# Side-chain swaps in a minibinder against a bacterial DUF5615 protein

The binder covered a varied surface on its target, a bacterial DUF5615 domain-containing protein. The site included a short strand with accessible backbone groups, a loop bearing leucine and proline, and several aromatic and charged side chains.

Target sequence: MPHTVYLDDCSDDNLLIARIKQAGHDVISPRGIGTAGIDDRDHLEYAARHRLVLLTHNPQDFIDLHELWKMHERQHSGILLVYRDNNPSKDMTAADIVEALEKLLASGLPIENTVNTLNHWR

Starting sequence of the 85-residue minibinder: ESEEAKELRKFLIKEFKKVLKEFMEKLKAKKGKDGKFSESDQYMLKSFFVNFESFIDNYSIEAFFAFFLFYLEILIEYVARILAA

Structure prediction before any mutation:
């Protein structure tokens, strides 16, 4: 299955975009397609409509959306969470994020409709 | 899906939540006072339940058992990493 990653606003970072591309994955940024600044709900709707896996540095908002969508039987193509501790020695770099993403994908775990925390895959 | 399978899913979700709660309490007791189990670490640990629940809600019990040990391994390694800090 092709892996196209959609970044929300807090994850729309040029270094992260470059590292995802270098790893061989397609990536879509809100700045690149004109969705920068829209609500988190609309980011998830866009990603789901286009079968994109959403990556966010704002985990709680997307966990809440996932639970709301589950309640209304709405489906998405997967959500990837990245937690920050505001500590450069603990926080994931762009390289760490891509490495974790690749480990998750290699595991064979299904991604559709799931929520996965990339920090667990370091 | 059968009623037996639905009840098994509910049981497994409940038991996994209990395991995470126990790990949370142990880590707070052993590492919380030193700042080596931050609030962010606690949210990361709680997110194992969100990850697990999203998987078991959307995939078969057979798929769950195929990956059960893998989920457990990741959880144990995460807890061990915090204990080692």
């Amino acid at each position: 299955m092709p892996h196209t990653v959609y970044l929300d606003d807090c994850s729309d970072d040029n270094l992260l975009i470059a590292r995802i591309k270098q790893a061989g994955h397609d990536v879509i940024s809100p700045r690149g397609i004109g969705t920068a600044g829209i609500d988190d709900r609309d980011h998830l709707e866009y990603a789901a409509r286009h079968r994109l896996v959403l990556l966010t540095h704002n985990p709680q908002d997307f966990i809440d959306l996932h639970e709301l969508w589950k309640m209304h039987e709405r489906q998405h193509s997967g959500i990837l969470l990245v937690y920050r501790d505001n500590n450069p020695s603990k926080d994931m770099t762009a390289a760490d994020i891509v490495e974790a993403l690749e480990k998750l994908l290699a595991s064979g775990l299904p991604i559709e409709n799931t929520v996965n925390t990339l920090n667990h895959w370091r | 899906e059968s009623e037996e399978a639905k009840e098994l899913r509910k049981f497994l979700i409940k038991e996994f939540k209990k395991v995470l709660k126990e790990f949370m309490e142990k880590l707070k007791a052993k590492k919380g006072k030193d700042g080596k189990f931050s609030e962010s670490d606690q949210y990361m640990l709680k997110s194992f339940f969100v990850n697990f629940e999203s998987f078991i809600d959307n995939y078969s019990i057979e798929a769950f058992f195929a990956f059960f040990l893998f989920y457990l391994e990741i959880l144990i390694e995460y807890v061990a990493r915090i204990l080692a800090a």

The binder's second helix lay against the target's strand, Thr114 to Thr117, and also reached target Lys70, Tyr83 and Asp85. Its third helix covered target Ser107 to Pro110, along with His120 and Trp121. All structures were modelled, and the effects on binding were computed from those models rather than measured. Each mutant was made from, and compared with, the best design so far, called the baseline.

## S40H

The S40H mutant was a poorer predicted binder. In the second helix, Ser40 had hydrogen-bonded to the backbone of target Arg84 and rested against Asp85. Histidine kept both contacts and added one with target Tyr83, but binder Ser38 lost its hydrogen bond to target Asp85, as did binder Asn51 to target His120. The larger ring may have disturbed these polar contacts. Serine was retained.

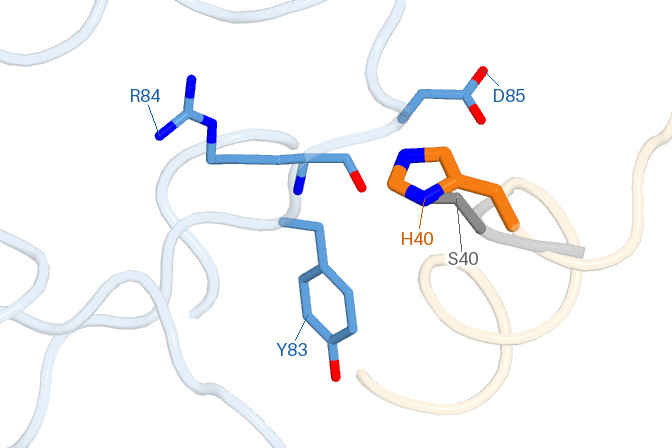
S40H beside target Tyr83, Arg84 and Asp85, with the old side chain gray, the new one orange and target residues blue. Dashes in these pictures mark polar contacts in a single prediction; only those that persist from model to model count as bonds in the text.

## I74L

The I74L swap was predicted to strengthen binding. In the third helix, Ile74 had touched target His120 and Trp121, whereas leucine touched only Trp121. The contacts did not explain the gain, although leucine, which branches farther from the backbone, generally suits a helix better. This mutant became the baseline.

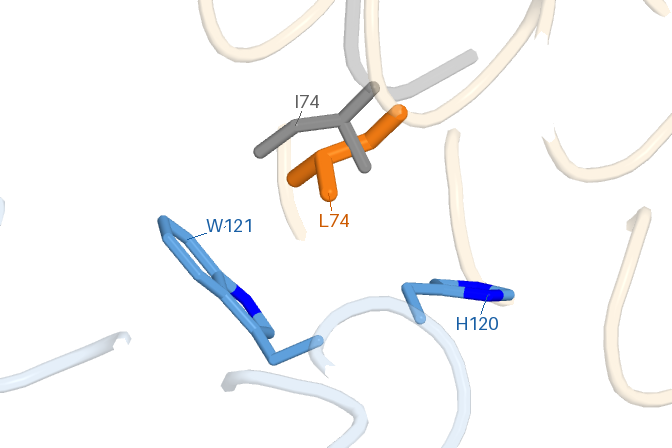
I74L beside target His120 and Trp121.

## Y43W/F67Y/L74F

With Y43W/F67Y/L74F, computed binding went down sharply. Binder Trp43 reached beyond target Tyr83 to Pro59, Leu81 and Thr117. Binder Tyr67 kept phenylalanine's loop contacts and added a hydrogen bond to the backbone of target Gly108, while position 74 traded target Trp121 for His120.

Meanwhile, binder Ser38 and Ser40 lost their hydrogen bonds to target Asp85 and Arg84. The larger side chains may have gained local contacts at the expense of the overall fit, but no single swap could be blamed. None was kept.

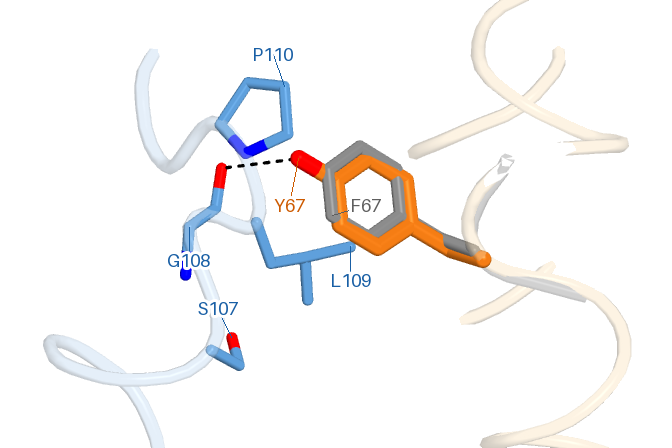
F67Y beside target Ser107, Gly108, Leu109 and Pro110.

## D41N/E53Q/F67W

The D41N/E53Q/F67W mutant came out behind in the prediction. Binder Asp41 and Glu53 had formed salt bridges with target Lys90 and Lys70, respectively, while lying near the target's acidic Asp85 and Glu67. Neutral amides removed the possible repulsion but also the attraction. In the third helix, Trp67 touched only target Leu109, where phenylalanine had spanned Gly108 to Pro110. Either kind of loss could have mattered, and the baseline stood.

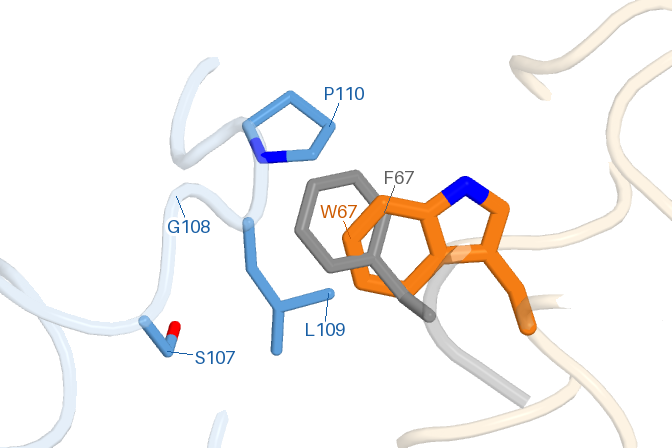
F67W beside target residues Ser107 to Pro110.

## N51I

The N51I swap was predicted to be harmless, with no clear gain. Midway along the second helix, Asn51 had hydrogen-bonded to the backbone of target Val115 and Thr117 and to the Thr117 side chain. Isoleucine instead lay against target Val115, Asn116 and Thr117. Nonpolar packing apparently made up for the hydrogen bonds, whose net value can be modest because polar groups must first shed water. Asparagine stayed.

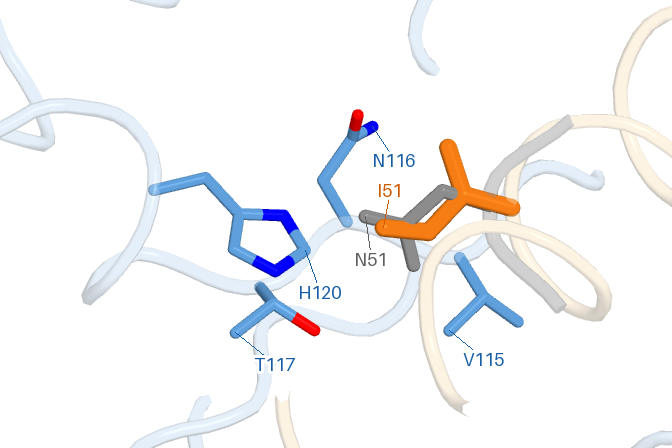
N51I beside target Val115, Asn116, Thr117 and His120.

## S47A

The S47A swap was predicted to weaken binding. In the baseline's second helix, Ser47 touched target Tyr83 and hydrogen-bonded to Thr117 and His120. Alanine preserved only the Tyr83 contact. Because alanine is serine without its hydroxyl, and ordinarily favors a helix, the missing hydrogen bonds were the likely cause. The swap was dropped.

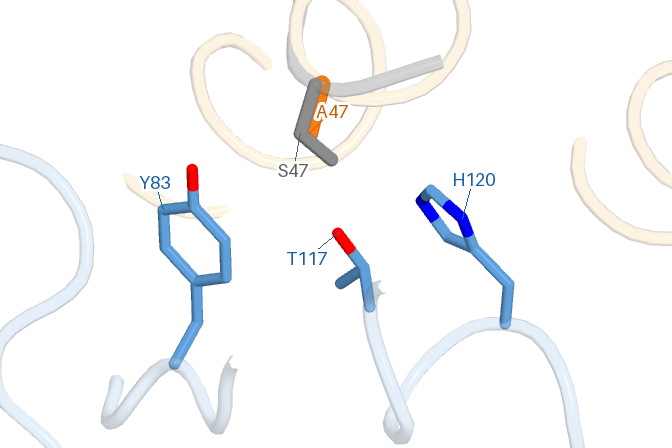
S47A beside target Tyr83, Thr117 and His120.

## R9K/F23T/F70I

The R9K/F23T/F70I mutant came out ahead in the prediction. Positions 9 and 23, in the first helix, made no lasting contact with the target before or after. In the third helix, Phe70 had rested on target Ser107, whereas Ile70 met Trp121, whose broad ring is a natural partner for a nonpolar side chain. That was a plausible source of the gain, though the other swaps could have acted through the binder's fold. All three joined I74L in the baseline.

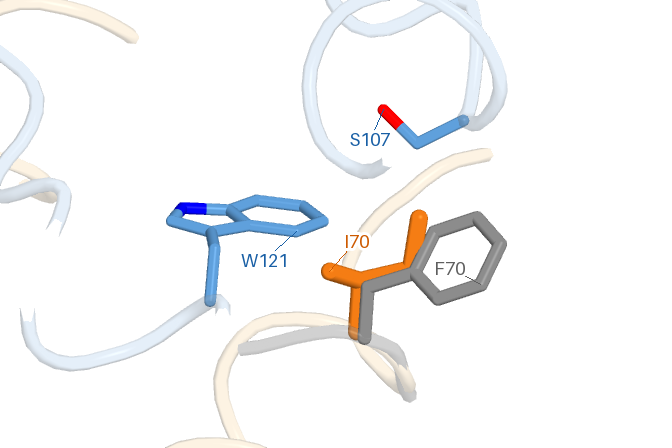
F70I beside target Ser107 and Trp121.

## F55N

The F55N mutant was a much poorer predicted binder. Phe55, in the second helix, had covered target Leu109 and Pro110. Asparagine instead touched target Thr114 and hydrogen-bonded to the Val115 backbone, while the polar contacts of binder Ser38 and Ser40 rearranged. The new hydrogen bond seemed a poor exchange for an aromatic ring on a hydrophobic patch. Phenylalanine was retained.

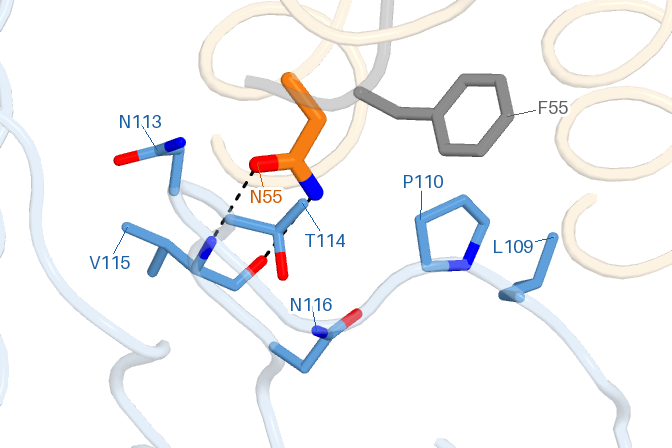
F55N beside target Leu109, Pro110 and Asn113 to Asn116.

## D41S

After D41S, computed binding was about the same. Serine, early in the second helix, only grazed target Asp85 and lacked aspartate's salt bridge to target Lys90. Losing that attraction may have been balanced by relief from the like charge of Asp85. The baseline kept Asp41.

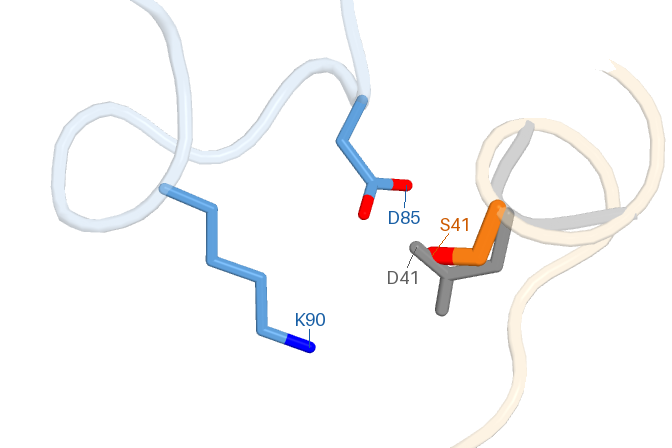
D41S beside target Asp85 and Lys90.

## F64Y

The F64Y swap was predicted to be harmful. Neither side chain at this third-helix position made a persistent target contact. Nearby, however, binder Tyr59, Phe67 and Tyr71 lost their packing against target Thr114, Gly108 and Leu109, respectively. Binder Ile70 gained contact with target Leu109, and Tyr71 a hydrogen bond to target Asn116. The added hydroxyl presumably acted indirectly, by altering how its neighbors sat. It was not carried forward.

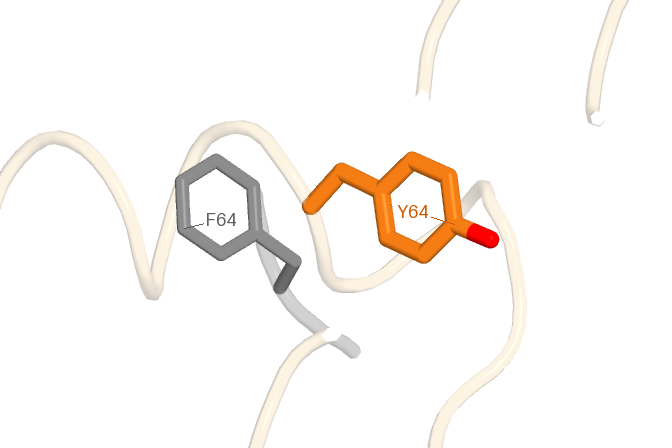
F64Y, with no target residue near enough to be drawn.

## M44Q/F67I/Y78Q

Computed binding went down with M44Q/F67I/Y78Q. Binder Gln44 reproduced methionine's contacts with target Tyr83, Asn119 and His120, and position 78 remained at the fringe of the interface. Binder Ile67, however, lost phenylalanine's hold on the target loop, while Ile70 left target Trp121 for Leu109 and binder Ser47 lost its bond to target His120. The missing ring at 67 was a reasonable suspect, though it was not tested alone. The baseline was unchanged.

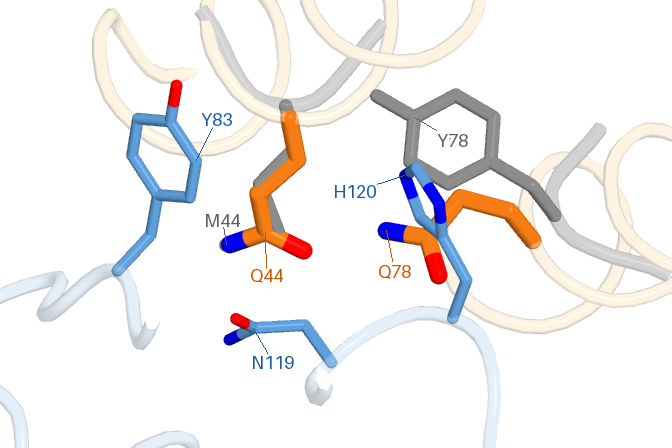
M44Q and Y78Q beside target Tyr83, Asn119 and His120.

## S47A/F55N/Y71Q

The S47A/F55N/Y71Q mutant came out behind in the prediction. Binder Ala47 lacked serine's hydrogen bonds, Asn55 again left the hydrophobic patch for the target strand, and Gln71 gave up tyrosine's contact with target Leu109. The binder also shifted on the target. S47A and F55N had each been unfavorable alone, so the part played by Y71Q was unclear. The decline was less marked than for F55N alone, suggesting that the effects did not simply add. None was adopted.

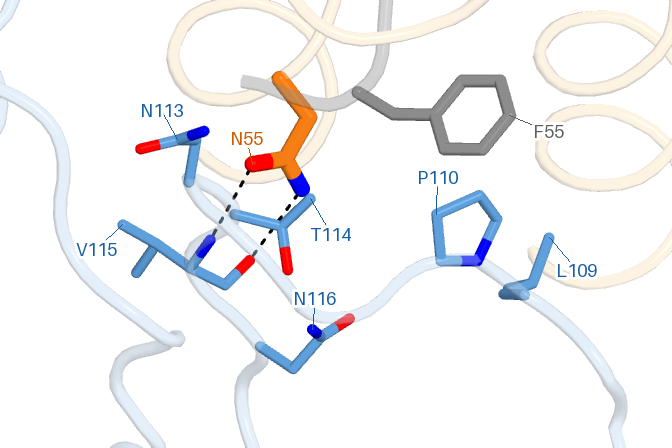
F55N in the triple mutant, beside target Leu109, Pro110 and Asn113 to Asn116.

## Y43E/M44E/Y59A

The Y43E/M44E/Y59A mutant came out roughly level in the prediction. Binder Glu43 still touched target Tyr83, while Glu44 kept methionine's contacts and added packing against target His120 and a salt bridge to Arg122. In the binder's loop, Ala59 lost tyrosine's contacts with target Pro110, Glu112 and Thr114. The salt bridge from binder Glu53 to target Lys70 also disappeared. Gains and losses may have cancelled, and the baseline stood.

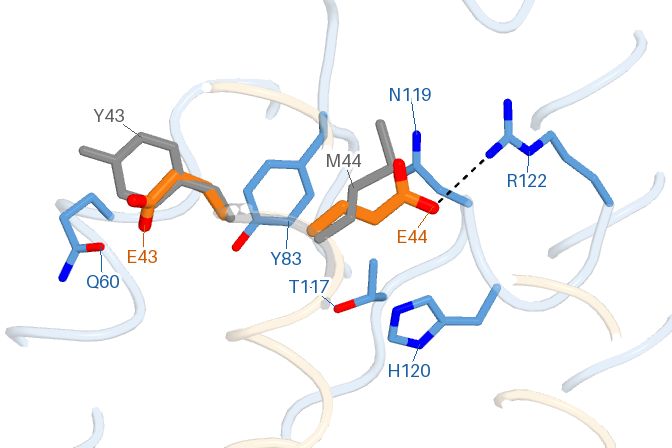
M44E and Y43E beside target Gln60, Tyr83, Thr117, Asn119, His120 and Arg122.

## M44F/S47R/N51L

The M44F/S47R/N51L swaps were predicted to weaken binding greatly. The original second-helix residues had fitted against target Tyr83, the strand and His120. The mutant could not be placed reliably on the target, so its contacts were unknown. Crowding by a long, charged arginine in place of serine was one possible cause, but the swaps were not separated. All were discarded.

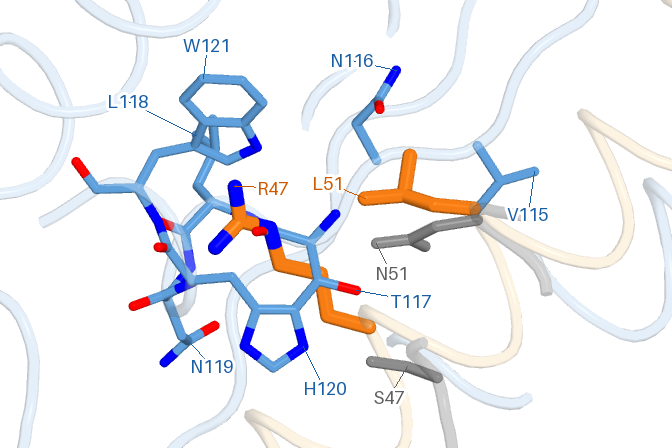
S47R and N51L laid onto the baseline's pose, beside target residues Val115 to Trp121.

## F55A/I70V/L74V

The F55A/I70V/L74V mutant was a poorer predicted binder. Each swap shortened a hydrophobic side chain. Binder Ala55 lost target Leu109 and only brushed Pro110 and Thr114, and binder Val70 met target Leu109 instead of Trp121. Binder Val74 touched target His120 and Trp121, as leucine did in this baseline. Thinner hydrophobic coverage was a likely explanation, consistent with F55N, although valine also tends to disfavor helices. The larger residues stayed.

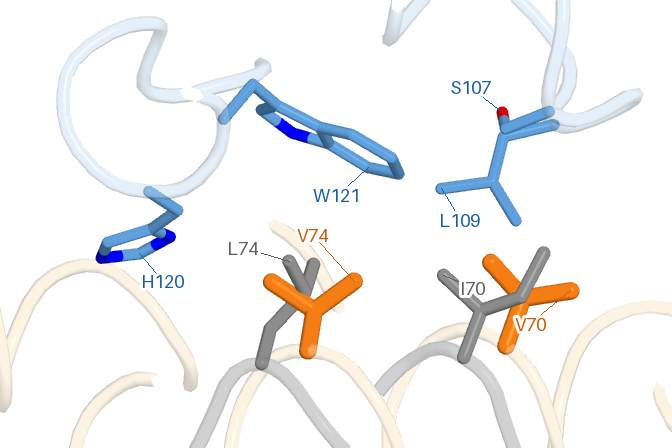
L74V and I70V beside target Ser107, Leu109, His120 and Trp121.

## E7K

The E7K swap left computed binding essentially unchanged. Neither glutamate nor lysine at this first-helix position engaged the target steadily, which probably explained why reversing the charge mattered so little. Glu7 was kept.

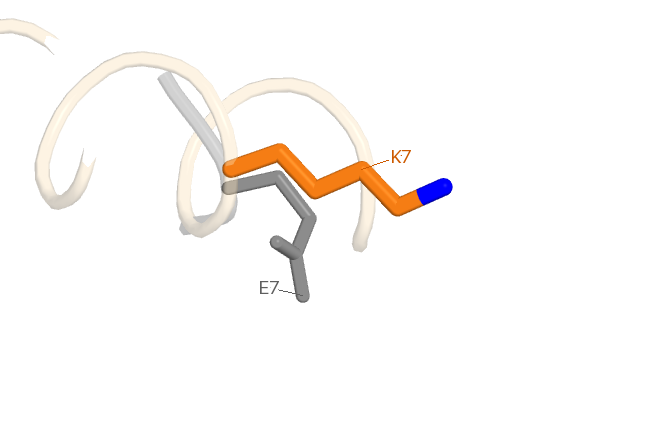
E7K, with no target residue close enough to be shown.

## R9K/F23T/F70I/I74L

The best design overall carried R9K/F23T/F70I/I74L. It was a far better predicted binder than the starting design, and its interface was modelled with confidence.

Final sequence: ESEEAKELKKFLIKEFKKVLKETMEKLKAKKGKDGKFSESDQYMLKSFFVNFESFIDNYSIEAFFAFFLIYLELLIEYVARILAA

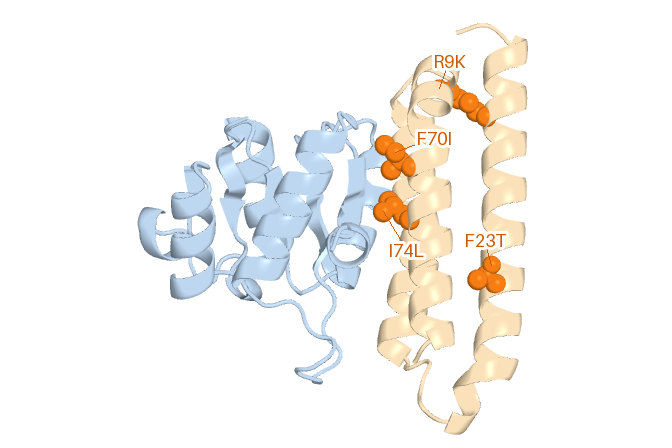
The final complex, with the target pale blue, the binder pale orange and the side chains that differ from the start as orange spheres.

## What this target wants from a binder

The predictions favored hydrophobic cover over target Leu109 and Pro110. The evidence was clearest for binder Phe55, with Phe67 and Tyr71 supported only by combined swaps. Near target His120 and Trp121, they favored medium-sized aliphatic side chains: leucine at binder position 74 and, less certainly, isoleucine at 70.

Along the binder's second helix, they favored small hydrogen-bonding residues, with Ser47 facing target Thr117 and His120, and Ser40 facing the target's Arg84 backbone. Binder position 51 accepted asparagine or isoleucine against the strand, and position 41 accepted aspartate or serine near mixed charges.

The predictions argued against a small or polar residue at binder position 55, removing the hydroxyl at 47, histidine at 40, tyrosine at 64, and enlarging several interface residues at once. Added contacts did not reliably raise computed binding, which fared best when the existing hydrophobic cover and serine hydrogen bonds were preserved together.